Researcher: The target is a stress-response A/B barrel domain-containing protein: MSTQTKEWILHSVIFTLKHEQGSAEEAQFLADGERILTSIPTVTNFQVYKQVSAKNNYRHGFAMEFANQADYDAYNEHPLHVQFVNERWALEVEAFLEIDYAK

The starting binder is this nanobody, numbered sequentially along its chain: DVQLVESGGGLVQPGGSLRLSCVASGFAFILYIMGWVRQAPGKGLEWVSDIDHDGDADYADSVKGRFAISRDNAKNTLYLQMNRLKPEDTAVYYCARHSKLALEPTLSSIDIAGQGTQVTVSS

Backbone model:
């Protein structure tokens, strides 16, 4: 049997876009993010969320899982991730907060 | 390829100003804390300043009120505006990226630095 990993990571980020709420540009960003980031081999259980707590001003969430730190590092350095961040995230995201969990 | 390329150094009189630039490529620039360190002749590296993705900046006491760090995340560029320069500011200035694993930016958390740009403050 394969070794059970104990270094599992849930990577989450809450964010707000520069695009108007409900716009076609907002929907396109969320769809593109899901499409691009799920194409990266180490990403599992990718989720797109609406942030609904009244206690902060972020509007959206992405979440994904990595089996271990090496898989997370590979995601972070992956050319598609670097490209998405530099060409889309950096231009279209107004504010974000990364929250990563481990058990 | 990860690259950091500094420019904007030069010779300036005391009291003068310079603006350093650092163009980053090959990594997701907005996700990293970026900073400046310097090395004066015959001395070790000295931390100057760092800035996180949302613009929160910290400065060494020796440069507070005179230097201003900034970043343009859309252009993958880091800046250092240096005002009221003193002879003691003479050094090679390096653009630095801090590891994402570091809790606090320190000299030891730098995982990549550029080749540096010379700043000389002399009358």
């Amino acid at each position: 049997m394969s070794t059970q990993t104990k270094e599992w990571i849930l990577h989450s980020v809450i964010f707000t876009l520069k695009h108007e709420q409900g716009s076609a540009e907002e929907a396109q960003f969320l769809a593109d993010g899901e499409r691009i980031l799920t194409s990266i081999p180490t990403v599992t259980n990718f989720q797109v969320y609406k942030q609904v707590s009244a206690k902060n001003n972020y509007r959206h969430g992405f979440a994904m899982e990595f089996a271990n730190q090496a898989d997370y590092d590979a995601y972070n350095e992956h050319p598609l991730h670097v490209q998405f961040v530099n060409e889309r995230w950096a231009l279209e995201v107004e504010a974000f907060l990364e929250i990563d969990y481990a058990k | 390829d990860v690259q950091l390329v500094e420019s904007g150094g030069g010779l300036v009189q005391p009291g003068g100003s310079l603006r350093l630039s650092c163009v980053a490529s090959g990594f997701a620039f907005i996700l990293y804390i970026m900073g400046w360190v310097r090395q004066a002749p015959g001395k070790g590296l000295e931390w100057v300043s760092d800035i996180d993705h949302d613009g929160d900046a910290d400065y060494a006491d020796s440069v507070k009120g005179r230097f201003a760090i900034s970043r343009d995340n859309a252009k993958n560029t880091l800046y250092l505006q240096m005002n009221r320069l003193k002879p003691e500011d003479t050094a090679v200035y390096y653009c630095a990226r801090h590891s994402k694993l570091a809790l606090e930016p320190t000299l030891s958390s730098i995982d990549i630095a550029g080749q540096g740009t010379q700043v000389t403050v002399s009358s």

Modeller: All structures and outcomes here are computed predictions, with no binding measured.

Researcher: Quick sanity check on G26I with F29S, in the binder's CDR1 loop: gain, loss, or wash?

Modeller: A large predicted loss, so the starting design remains our template. There, Gly26 grazes target Val82, and Phe29 makes a backbone hydrogen bond to target Asn86. The variant has no reliable placement on the target. Serine could offer the same backbone bond, so losing glycine's flexibility or phenylalanine's bulk may reshape the loop, but neither replacement can be singled out.

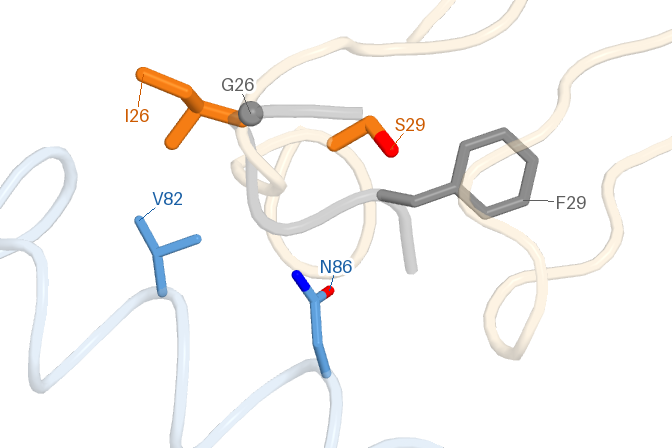
G26I and F29S beside target Val82 and Asn86, with old side chains gray, new ones orange and target residues blue. The close-ups each come from a single predicted structure, whose polar contacts are dashed; the text counts only contacts that most of the models share.

Researcher: I'm thinking about Y32S, further along CDR1. Worth it?

Modeller: Probably not; binding is predicted to fall sharply. The template's Tyr32 hydrogen-bonds to Asn76 on a target helix, whereas with serine no dependable complex emerges. Serine also has a hydroxyl, but probably holds it too close to the backbone to span the gap.

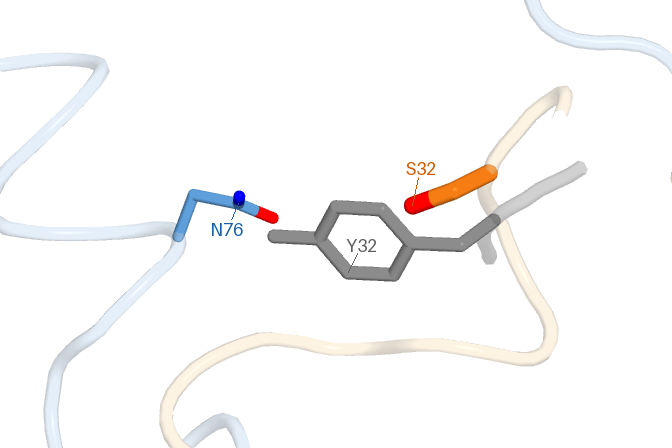
Y32S shown with target Asn76.

Researcher: Is complex formation favoured or disfavoured by D54N in CDR2 together with D111S in CDR3?

Modeller: Strongly disfavoured in the prediction, so both aspartates stay. Neither has a lasting contact with the target, yet the variant's position becomes uncertain. The contacts don't explain this. Removing negative charge might affect the binder's own loop structure.

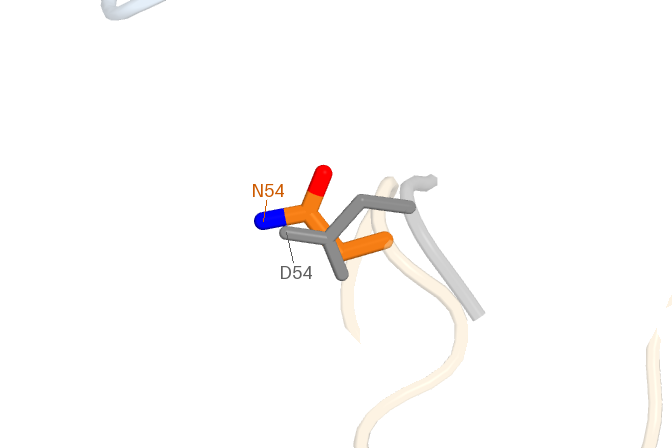
D54N, with no target residue near enough to draw.

Researcher: Does K100R, in CDR3, weaken binding?

Modeller: No, it is predicted to strengthen it, and this variant becomes the template. Lys100 hydrogen-bonds to target Asn76. Arg100 keeps that bond, adds another to target Tyr72, and forms a salt bridge with Glu98 on a target strand. Both side chains are positive, so the advantage probably lies in arginine's reach and its broad guanidinium group, which can engage helix and strand together.

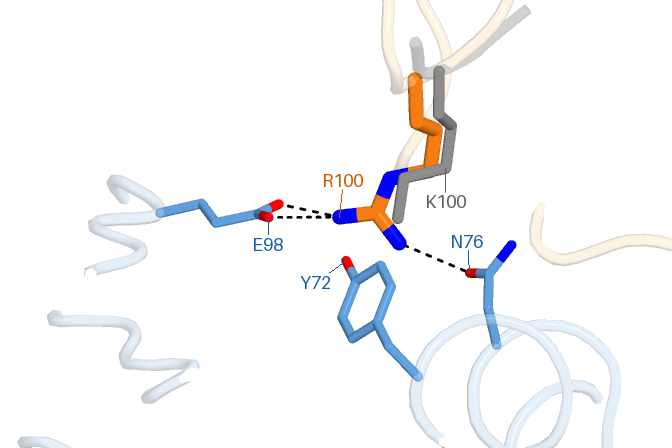
K100R among target Tyr72, Asn76 and Glu98.

Researcher: Describe the binding consequence of the R100T variant.

Modeller: Decline, and a steep one as modelled. Arg100 links to target Tyr72, Asn76 and Glu98, while the threonine variant cannot be placed with confidence. A short, neutral side chain cannot form the salt bridge and probably falls short of the other partners.

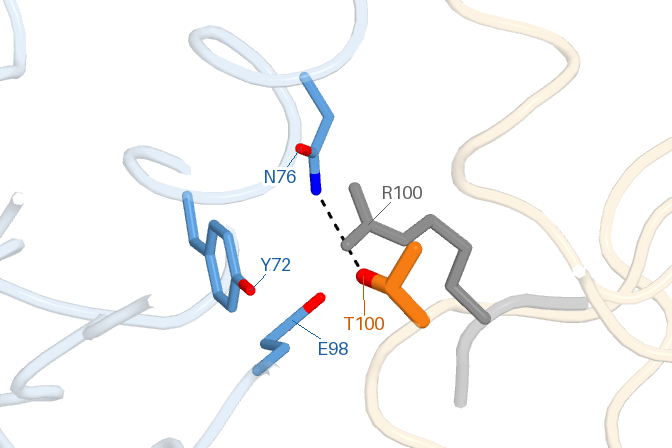
R100T with target Tyr72, Asn76 and Glu98.

Researcher: Say whether Y32N in CDR1 hurts or helps binding.

Modeller: It hurts predicted binding badly. Tyr32 supplies a hydrogen bond to target Asn76, and with asparagine there is no trustworthy bound arrangement. Asparagine and serine can both form hydrogen bonds, so polarity alone seems insufficient here. The ring's length and bulk probably matter.

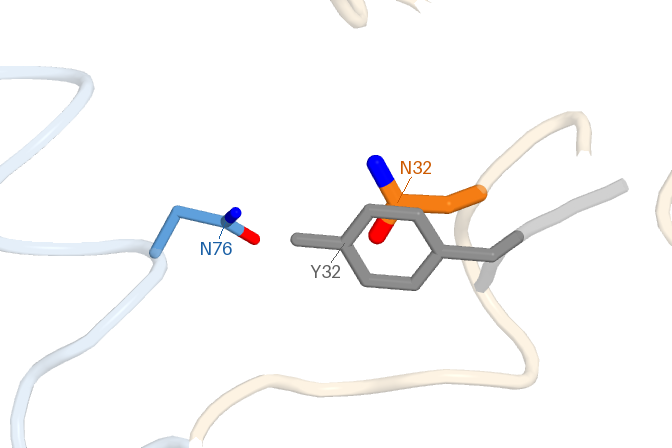
Y32N beside target Asn76.

Researcher: A quick check on L31I, next door: gain, loss, or wash?

Modeller: A heavy loss in computed binding. Leu31 nestles against the target's helical Val85 and strand residue Phe96, but the variant finds no convincing fit. Isoleucine is the same size and similarly hydrophobic, which points to shape: branching nearer the backbone may spoil the packing or strain the loop.

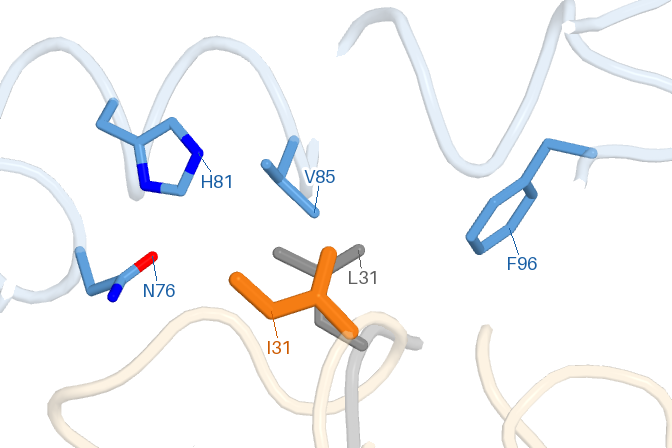
L31I with target Asn76, His81, Val85 and Phe96.

Researcher: How about H53Y in CDR2 plus L101Q in CDR3? Worth it?

Modeller: Probably not; a large drop in binding is expected. In the template, His53 rests against target Phe96 and hydrogen-bonds to its backbone, while Leu101 only brushes target Gln69. The variant's placement is too uncertain to read contacts from. Tyrosine might crowd the histidine's site, but the glutamine could also be responsible.

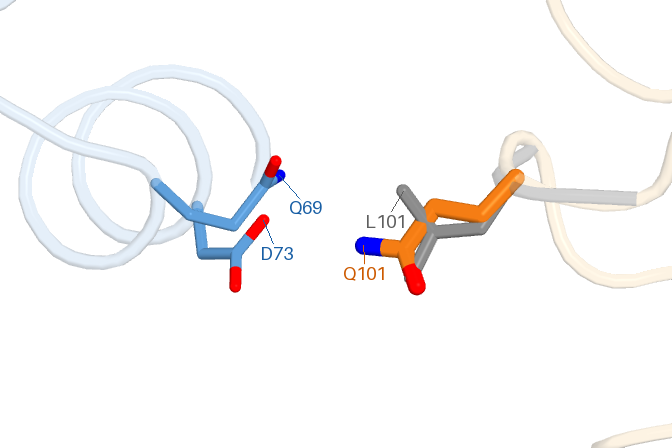
L101Q near target Gln69 and Asp73, with the variant overlaid on the template's pose.

Researcher: Does A28M, in CDR1, favour or disfavour the complex?

Modeller: It strongly disfavours it, according to the prediction. Ala28 sets its methyl group against target Val85, and with methionine no clear binding mode appears. The longer side chain may simply lack room against that helix.

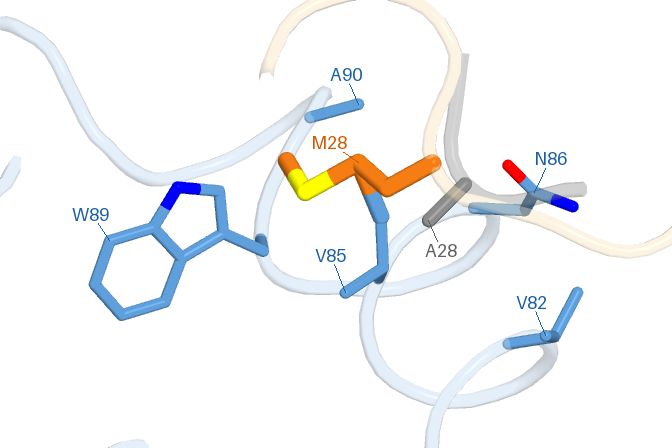
A28M with target Val82, Val85, Asn86, Trp89 and Ala90.

Researcher: Does L101Y, in CDR3, weaken binding?

Modeller: No, modelled binding improves, and Tyr101 joins Arg100 in the template. Where leucine merely skims target Gln69, tyrosine lies against target Tyr72 and Asp73 and hydrogen-bonds to Asp73. A ring with a polar tip seems to suit this partly aromatic, partly acidic helix surface. The binder's Arg100 also now packs against target Asn76, though its hydrogen bond to Tyr72 no longer appears.

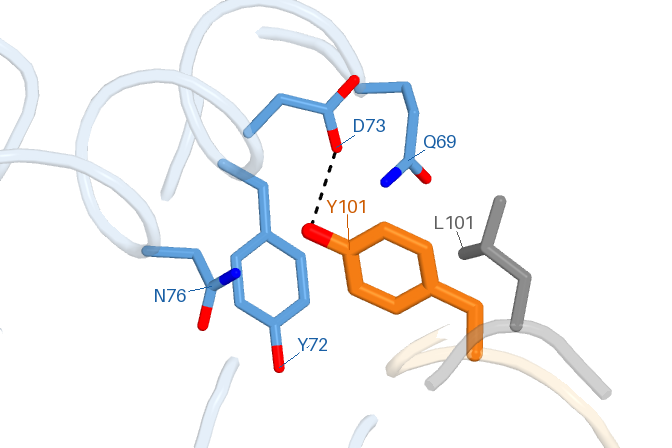
L101Y alongside target Gln69, Tyr72, Asp73 and Asn76.

Researcher: What does R100Q do to binding on this template?

Modeller: Decline, predicted to be large. Gln100 retains the hydrogen bond to target Asn76 but loses arginine's packing there and its salt bridge to target Glu98. That suggests the hydrogen bond alone does not account for arginine's value.

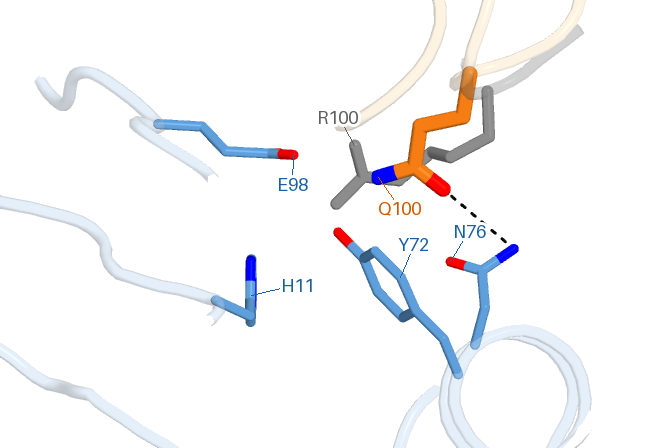
R100Q with target His11, Tyr72, Asn76 and Glu98.

Researcher: Say whether L103R with P105A, both in CDR3, hurts or helps.

Modeller: The pair helps predicted binding, and both enter the template. Neither position holds a steady target contact before or after, but the binder's Tyr101 gains a hydrogen bond to target Gln69. The effect may be indirect, with the loop settling differently once a hydrophobic side chain and a rigid proline are replaced. Their separate contributions are unknown.

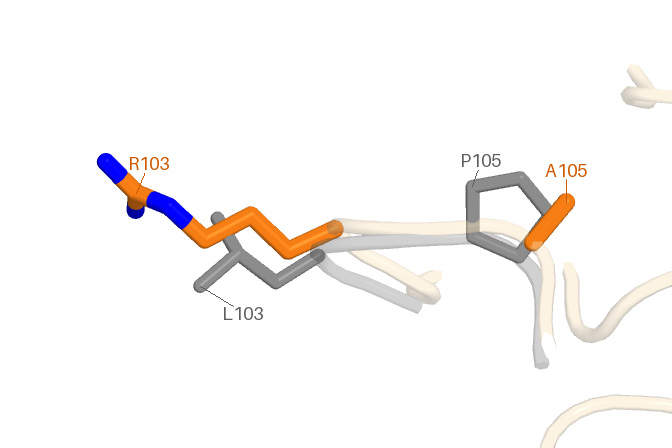
L103R and P105A, with no target residue close enough to show.

Researcher: Sanity check on F27M in CDR1: gain, loss, or wash?

Modeller: About a wash in the prediction, so Phe27 stays. Both residues make the same backbone hydrogen bond to target Asn86. Because that contact uses the main chain, another sizeable hydrophobic side chain can plausibly stand in.

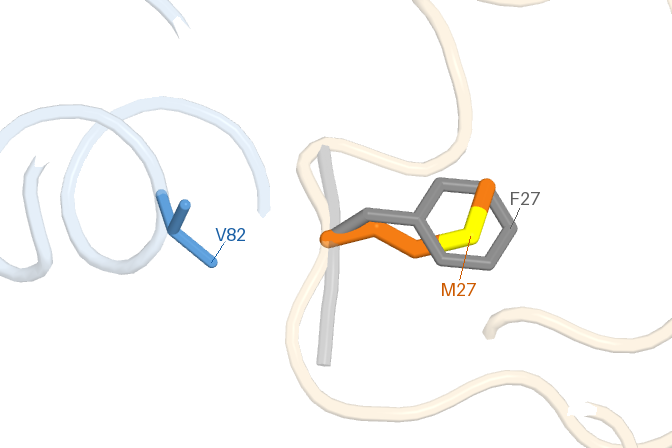
F27M near target Val82.

Researcher: I'm thinking about R100T again, now with Tyr101, Arg103 and Ala105 in the binder. Worth it?

Modeller: Probably not; binding is predicted to fall. Thr100 scarcely reaches target Asn76, giving up arginine's hydrogen bond and packing there as well as the salt bridge to target Glu98. This time the binder keeps a defined position, perhaps because the revised CDR3 offers other support.

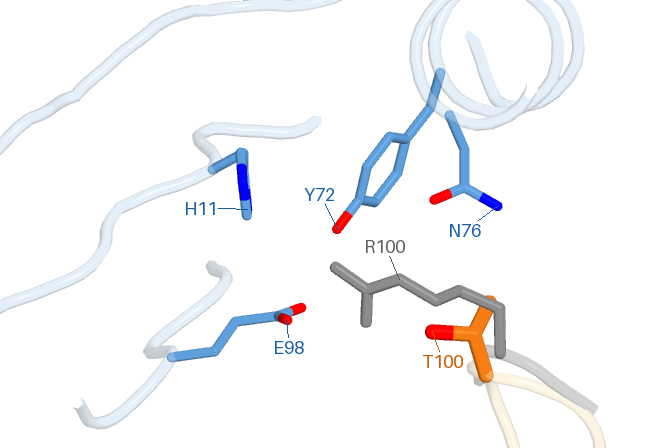
R100T among target His11, Tyr72, Asn76 and Glu98.

Researcher: Is complex formation favoured or disfavoured by K100 and L101 returning, that is, R100K with Y101L?

Modeller: Disfavoured, as computed, so the template stands. Lys100 keeps the hydrogen bond to target Asn76 but lacks the packing and the Glu98 salt bridge. Leu101 just grazes target Gln69, whereas tyrosine hydrogen-bonds to Gln69 and Asp73 and leans on Tyr72. This agrees with the earlier gains from K100R and L101Y individually.

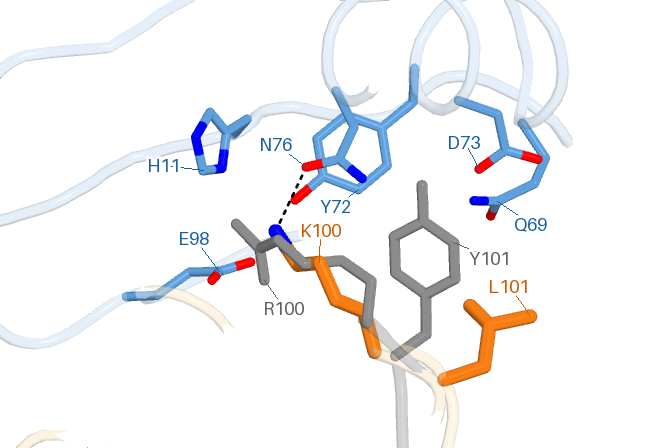
R100K and Y101L with target His11, Gln69, Tyr72, Asp73, Asn76 and Glu98.

Researcher: Does A28M weaken binding on the current template?

Modeller: Yes, severely, in the prediction. Ala28 fits against target Val85, and methionine again leaves the binder without a credible placement. The CDR3 replacements apparently cannot offset what may be crowding at CDR1.

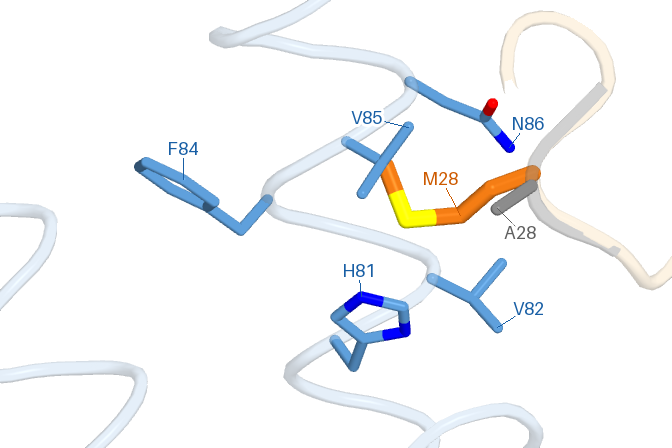
A28M overlaid on the template's pose, with target His81, Val82, Phe84, Val85 and Asn86.

Researcher: Give me a verdict on the binding consequence of Y101W in CDR3.

Modeller: None, or nearly none, is predicted, so Tyr101 stays. Tryptophan preserves the packing against target Tyr72 and the hydrogen bond to Asp73. It loses the bond to target Gln69 but adds packing against Asp73 and Asn76, and those changes may roughly cancel.

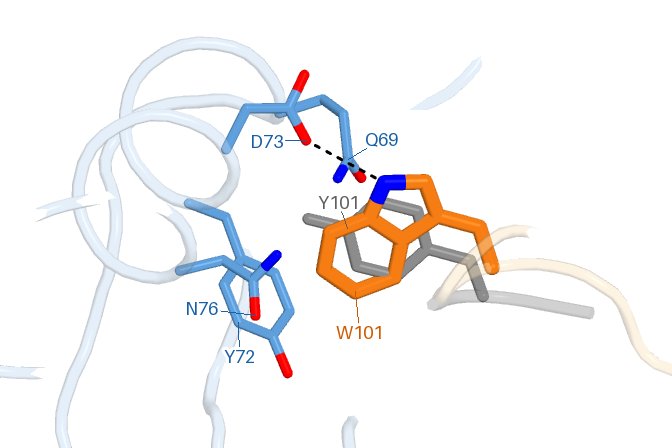
Y101W beside target Gln69, Tyr72, Asp73 and Asn76.

Researcher: Which design comes out best overall?

Modeller: The one carrying K100R, L101Y, L103R and P105A. Its predicted binding is far better than the starting design's, and its interface is modelled with confidence: DVQLVESGGGLVQPGGSLRLSCVASGFAFILYIMGWVRQAPGKGLEWVSDIDHDGDADYADSVKGRFAISRDNAKNTLYLQMNRLKPEDTAVYYCARHSRYAREATLSSIDIAGQGTQVTVSS

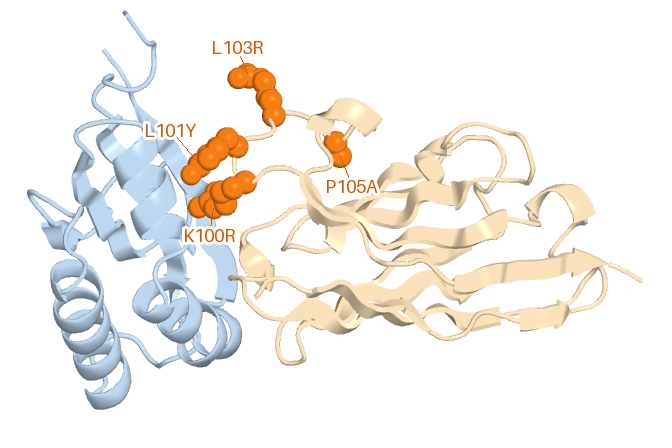
The whole final complex, with the target pale blue, the binder pale orange and side chains that differ from the start as orange spheres.

Researcher: What does this target want from a binder?

Modeller: In CDR3, the predictions favour arginine at 100, long and positive enough to join target Asn76 and Glu98; lysine, glutamine and threonine all fare worse. At 101 they favour an aromatic hydrogen-bond donor, tyrosine or tryptophan, against target Tyr72 and Asp73. Arg103 and Ala105 help as a pair, apparently indirectly.

In CDR1, they favour a small alanine at 28 against target Val85, leucine at 31 against Val85 and Phe96, and tyrosine at 32 reaching Asn76. Binder positions 27 and 29 make backbone hydrogen bonds to target Asn86, and 27 tolerates methionine. The binder's Ile30 packs against target Ala90 and Phe96, and its CDR2 His53 against Phe96, though neither is varied alone.

The predictions argue against a long side chain at 28, early branching at 31 and short polar residues at 32. They also disfavour the pairs G26I with F29S, H53Y with L101Q, and D54N with D111S, the last a caution that residues without steady target contacts may still matter.